Interviewer: The binder covers a surface of helices, a short strand and loops, one rich in proline, on a hydrogenase expression/formation protein from Pseudomonadota.

The target sequence is MSSPLIDRLTDELGYPRVTIKTLDAVLHAADNAVLFFTADPANTPEANDVAVVLPELVKHFNGRITPAVVAREDERTLQAMYGFELWPALVFLRKNQYLGTISKIRDWTDYLEQIQGFLDAGPVRPPAPRIPIIPA

The starting minibinder, of 89 residues, is GLSPDVKRMLRRIKEDAARDGYTDEDVDRMFKRLVKKYGGNPEAAATFLLAYFTSRVNFGWTKEEAKERAKAVADQAVRAQEEARRRRQ

Here is the predicted structure of the unmutated complex.
């Protein structure tokens, strides 16, 4: 499922739709990418709030981040790659390397501080899920 | 028998694994072992391998680190499947 506000990103603003097959090409097309994981907006209405904010974030960073919307059928697969738990999510990448994730809706100033921090710090390790099991 | 999701994951796993020196046959053997380990759960097995090879070839982690993360991610996927199944019942 999608929503009119999410559809606007791909249909009007031309954001690419990323699948597991197209991921590498999308990431290679820019220095830094932001992948938007929407979930089902009928069950996760905050996805619509993020859809409104994302274009303004892209404008603010003036070409330093390139957006894409994750295809719904591949969201769980790409979630496994980056390890976030909370929806909706914005995952920031520098080529194939991980910069950070912002989940749920945030205040404008919080977005700006976190995104600038990701860009300044560069690649870091994605988080592990909460219950690590140590091998014997 | 494999779901379309698992097939898409395996295709990506094989691409990544080749960059780490593993053949498609190697991946198939690892997948079969992991399916048994996860009680016949191919989605969990594929999730393990995807997280493992992403960590290896995209993030540059050691085998030990990648395995630790892969186990954590796969265990979470099993819990999520079980929760979703209970909600349908």
């Amino acid at each position: 499922m999608s929503s009119p506000l999410i559809d606007r990103l791909t249909d009007e603003l031309g954001y690419p739709r990323v699948t597991i097959k197209t991921l590498d090409a999308v990431l290679h097309a820019a220095d830094n990418a932001v992948l938007f994981f929407t979930a089902d907006p009928a069950n996760t209405p905050e996805a619509n709030d993020v859809a409104v904010v994302l274009p303004e974030l892209v404008k603010h960073f003036n070409g330093r981040i390139t957006p894409a919307v994750v295809a719904r059928e591949d969201e769980r697969t790409l979630q496994a790659m980056y390890g976030f738990e909370l929806w909706p999510a914005l995952v920031f990448l520098r080529k194939n390397q991980y910069l950070g994730t912002i989940s749920k809706i945030r205040d404008w100033t919080d977005y700006l501080e976190q995104i600038q921090g990701f860009l300044d710090a560069g690649p870091v390790r994605p988080p592990a899920p909460r219950i690590p099991i140590i091998p014997a | 028998g494999l779901s379309p999701d698992v097939k898409r994951m395996l295709r990506r796993i094989k691409e990544d694994a080749a960059r780490d020196g593993y053949t498609d046959e190697d991946v198939d053997r690892m997948f079969k072992r992991l399916v048994k380990k996860y009680g016949g759960n191919p989605e969990a097995a594929a999730t393990f391998l995807l997280a493992y090879f992403t960590s290896r070839v995209n993030f540059g982690w050691t085998k030990e680190e990648a395995k630790e993360r892969a186990k954590a991610v796969a265990d979470q996927a099993v819990r999520a499947q079980e929760e979703a199944r209970r909600r349908r019942q």

How is each mutant judged?

Designer: Against the running best. Structures and outcomes alike come from computer prediction, with no laboratory measurement behind them.

Interviewer: What do the binder edits T54V and K71R do?

Designer: Predicted affinity falls sharply. T54, in helix 3, rests against target M81, while K71, in helix 4, has no steady partner. Valine removes a hydroxyl, but the mutant cannot be placed reliably, so the cause is unclear.

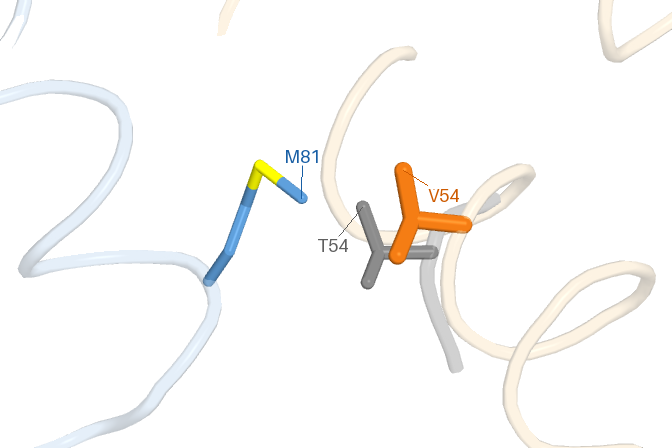
T54V beside target M81, with the old side chain gray, the new one orange and target residues blue. The close-ups each come from a single predicted structure, whose polar contacts are dashed; the text follows the consensus of the predictions, so the two can differ.

Interviewer: And R12K with A72P?

Designer: They lower predicted affinity. R12, in helix 1, forms a salt bridge with target D24, and A72 grazes target P129. The mutant's placement is uncertain. Lysine's shorter reach could matter, as could proline disrupting helix 4.

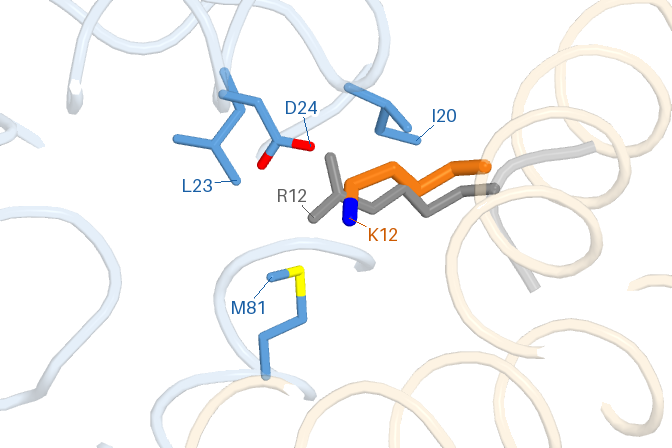
R12K near target I20, L23, D24 and M81.

Interviewer: What about W61Y and V73M?

Designer: Predicted affinity falls. The binder's loop residue W61 lies against target R125 and P126, and V73, in helix 4, against target A80 and P129. No dependable complex emerges, and either the smaller ring or the longer methionine might spoil the fit.

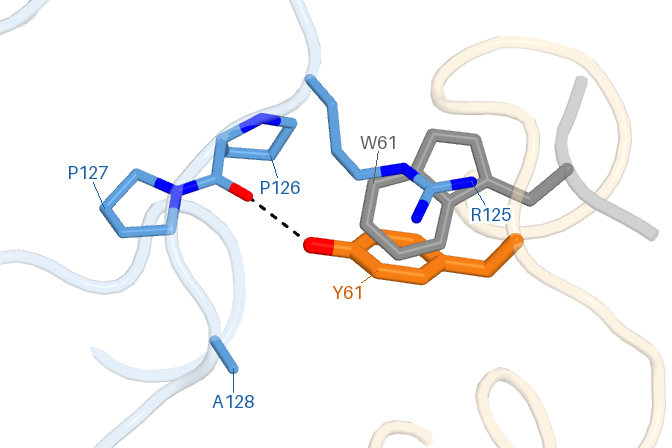
W61Y beside target R125 through A128.

Interviewer: How do K71L and Q76Y fare?

Designer: There is a fall in predicted affinity. Binder position 71 still has no steady contact. In helix 4, Q76 meets target E85 and P129, whereas tyrosine meets target P129 and P132. Trading a polar neighbour for a proline may cost something, though neither edit is isolated.

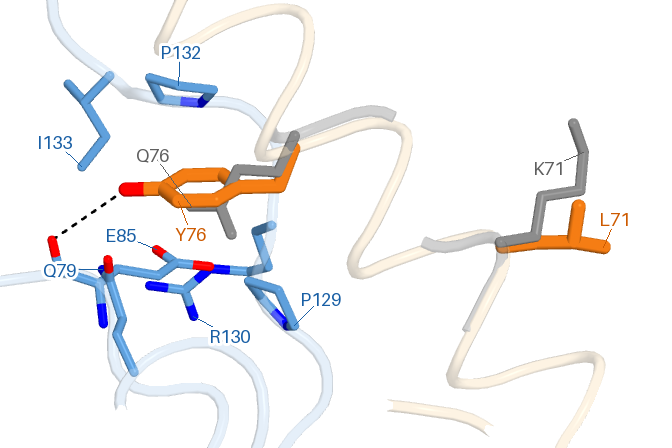
Q76Y and K71L, with target E85, P129 and P132.

Interviewer: And N58Q with A72T?

Designer: Predicted affinity drops. Q58, in helix 3, stays against target N96 and adds a backbone hydrogen bond to target Q97, while T72 only brushes target P129. Elsewhere, binder R69 gains a hydrogen bond, but binder R8, F59 and R69 lose contacts, which may outweigh the gains.

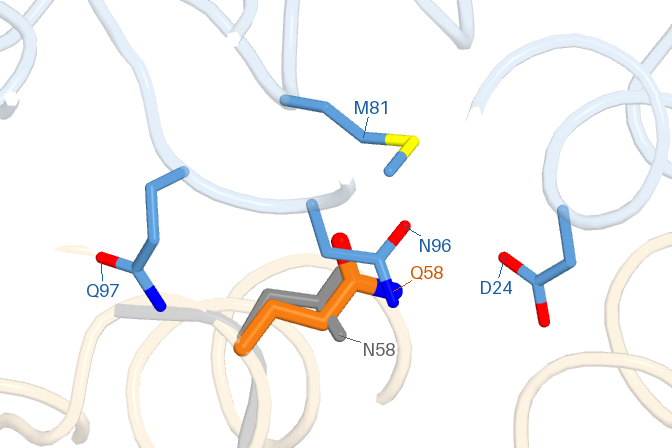
N58Q near target N96 and Q97.

Interviewer: What does L50V do alone?

Designer: Predicted affinity rises sharply, making this the running best. In helix 3, leucine presses on target T77 and M81, whereas valine just skims target I20 and M81. The binder shifts: its D5 meets target K21, its E43 forms a salt bridge with that lysine, and its R12 settles against target D24, while its R8 and M9 lose contacts. Leucine's shape may obstruct this seating.

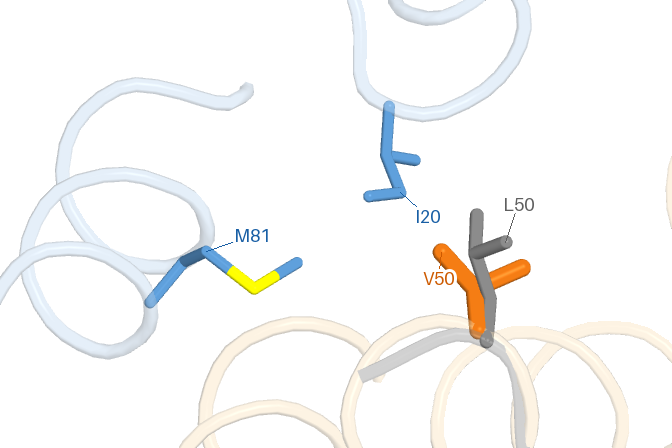
L50V near target I20 and M81, with the old binder laid onto the new pose.

Interviewer: With V50 carried forward, what about R69E?

Designer: It brings a steep fall in predicted affinity. From helix 4, R69 hydrogen-bonds to the target backbone at A80, M81 and P127. Glutamate cannot donate such bonds to carbonyl oxygens, which plausibly explains why no reliable arrangement appears.

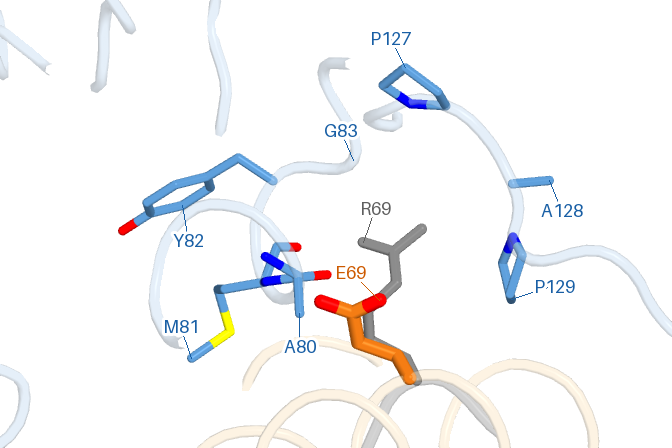
R69E laid onto the earlier design's pose, near target A80, M81 and P127.

Interviewer: And A51R with G60R?

Designer: Predicted affinity falls a long way. A51, in helix 3, sits against target M81, and the binder's loop residue G60 grazes target R125. The mutant has no trustworthy placement, so crowding at the first site and charge repulsion at the second remain guesses.

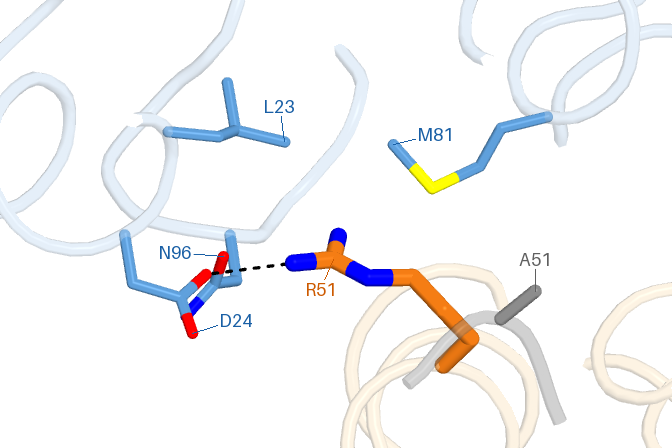
A51R among target L23, D24, M81 and N96.

Interviewer: What happens with V50K and F59W?

Designer: Predicted affinity rises, and both edits join the running best. K50 lies along target M81, hydrogen-bonds to target N96 and forms a salt bridge with target D24, which loses its bridge to binder R12. Lysine's greasy stem and charged tip seem suited to this mixed patch. In helix 3, W59 keeps phenylalanine's contacts with target Y82 and P126, adds target M81, and hydrogen-bonds to the backbone of target N96, as a phenyl ring cannot. Either edit could supply the gain.

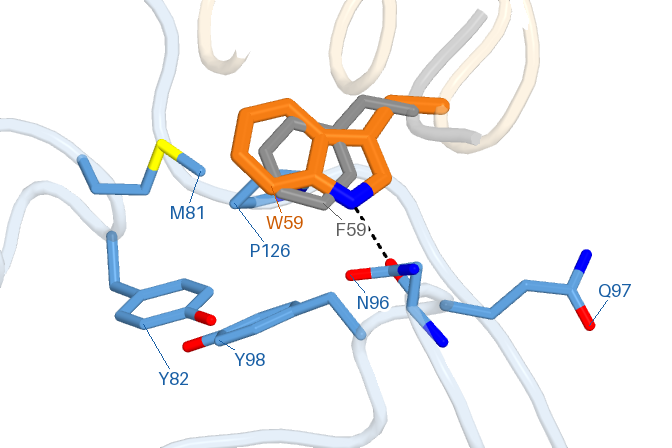
F59W among target M81, Y82, N96 and P126.

Interviewer: How about E65R?

Designer: The fall in predicted affinity is large. E65, in helix 4, pairs with the charge of target R125, while arginine merely brushes target A128 and P129. Binder G60 gains a backbone hydrogen bond to target R125, but another positive charge nearby is probably unwelcome.

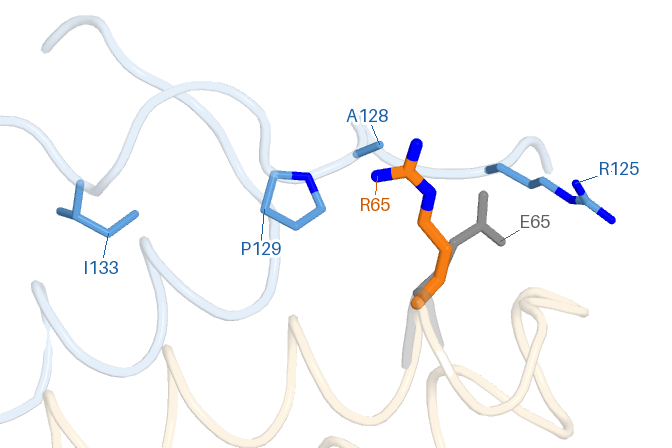
E65R with target R125, A128 and P129.

Interviewer: And V73Y?

Designer: Predicted affinity plunges. Valine nestles against target A80 and M81, and the mutant finds no convincing position. There is probably too little room for tyrosine, a reading consistent with the earlier mutant containing V73M.

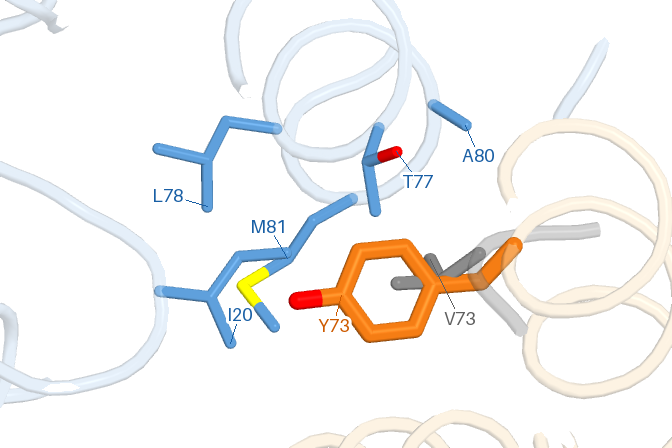
V73Y near target T77, A80 and M81.

Interviewer: What do N58H and W61F give?

Designer: A rise in predicted affinity, so both are carried forward. H58 keeps touching target N96 and adds a backbone hydrogen bond to target Q97. Tryptophan spreads over target R125 through P129, while phenylalanine covers just R125 and P126. Target R125 gains a hydrogen bond to binder G60's backbone and loses its salt bridge to binder E65. A smaller ring may let the loop settle, but the edits' contributions cannot be separated.

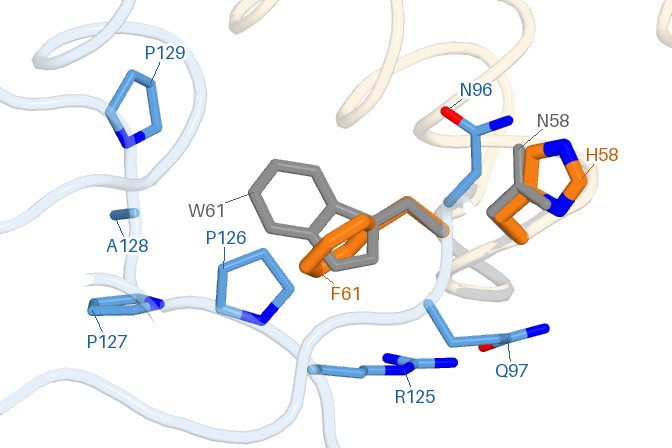
W61F and N58H with target N96, Q97, R125 and P126.

Interviewer: What about A72L?

Designer: Predicted affinity holds about level, so alanine stays. Leucine keeps target P129 and reaches target I131, but binder H58 loses its backbone bond to target Q97. The changes may cancel.

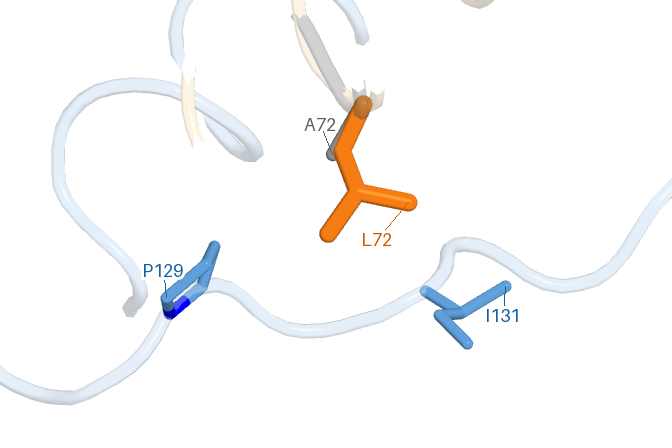
A72L beside target P129 and I131.

Interviewer: And T47I with Q76A?

Designer: They leave predicted affinity essentially unchanged, and neither is kept. In helix 3, isoleucine firms up threonine's light contact with target I20. Q76 leans on target R76, T77 and P132, whereas alanine only skims that area, so a gain may offset a loss.

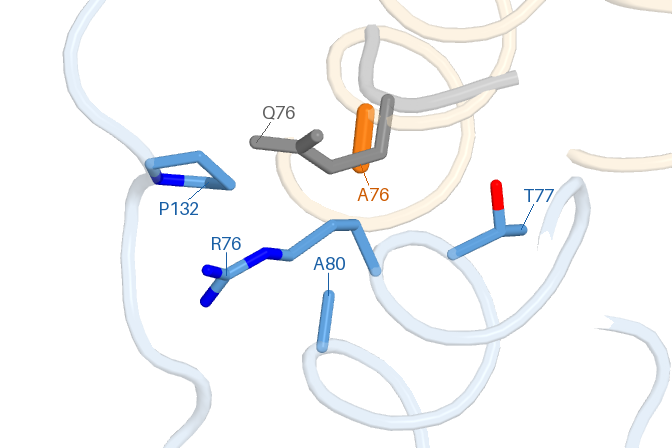
Q76A with target R76, T77, A80 and P132.

Interviewer: How do A51L and A72W fare?

Designer: Predicted affinity falls steeply. L51 still touches target M81, and W72 extends beyond target P129 to A80, I131 and P132. Yet binder T54 loses target M81, and binder A77 loses its backbone bond to target T77. The added bulk may wedge the surfaces apart.

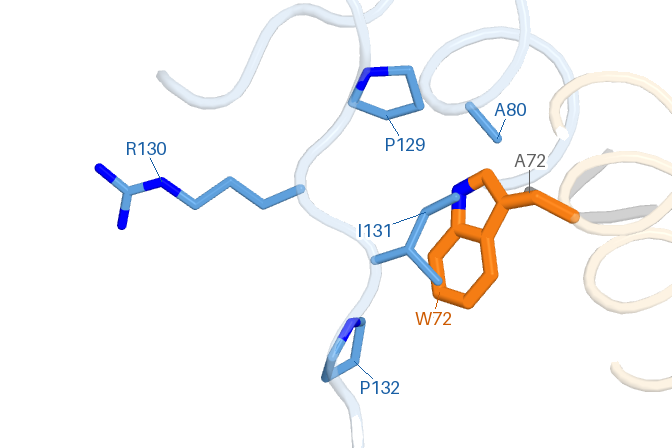
A72W near target A80, P129, I131 and P132.

Interviewer: And K50L with Q76V?

Designer: Predicted affinity goes down. Leucine touches target I20 but gives up lysine's contacts with target D24, M81 and N96. Valine keeps target R76 and swaps target T77 and P132 for A80 and I133. Binder R12 and E65 regain their salt bridges, apparently without making up the loss, which could come from either edit.

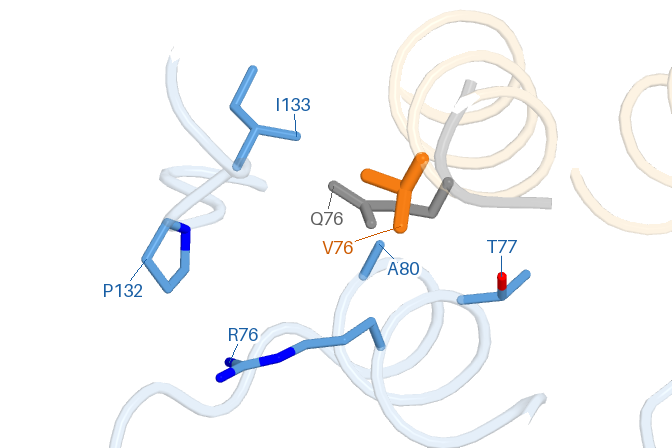
Q76V with target R76, T77, A80, P132 and I133.

Interviewer: Which design comes out best overall?

Designer: The one carrying L50K, N58H, F59W and W61F, with a confidently modelled interface and predicted affinity far above the start.

Its sequence is GLSPDVKRMLRRIKEDAARDGYTDEDVDRMFKRLVKKYGGNPEAAATFLKAYFTSRVHWGFTKEEAKERAKAVADQAVRAQEEARRRRQ

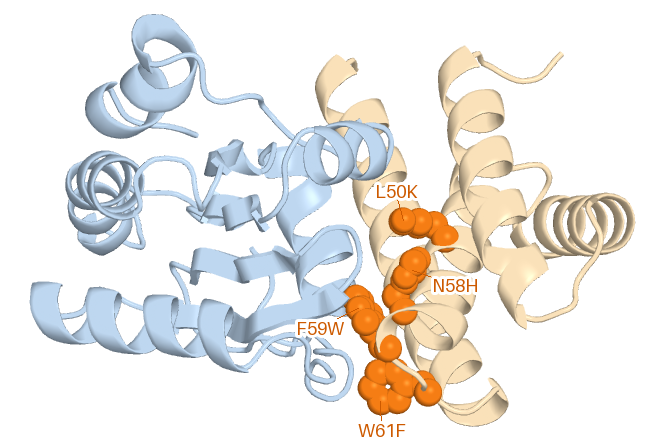
The whole final complex, with the target pale blue, the binder pale orange and side chains that differ from the start as orange spheres.

Interviewer: What does this target want from a binder?

Designer: The predictions favor compact side chains around target M81, supplied by binder A51, T54 and V73, and arginine at binder position 69 to bond with the target backbone. They favor the binder's K50 and W59 together, the lysine reaching target D24 and N96 and the ring lying against target Y82 and P126. Binder H58 and F61 are likewise favored as a pair, against target N96 and the proline-rich loop respectively, while acidic binder E43 complements target K21.

On the binder, the predictions argue against leucine at 50, charge reversal at 65 or 69, and bulk at 73. Large residues at 51 also look risky, though that evidence comes from paired edits. Extra contact from position 72 brings no predicted gain.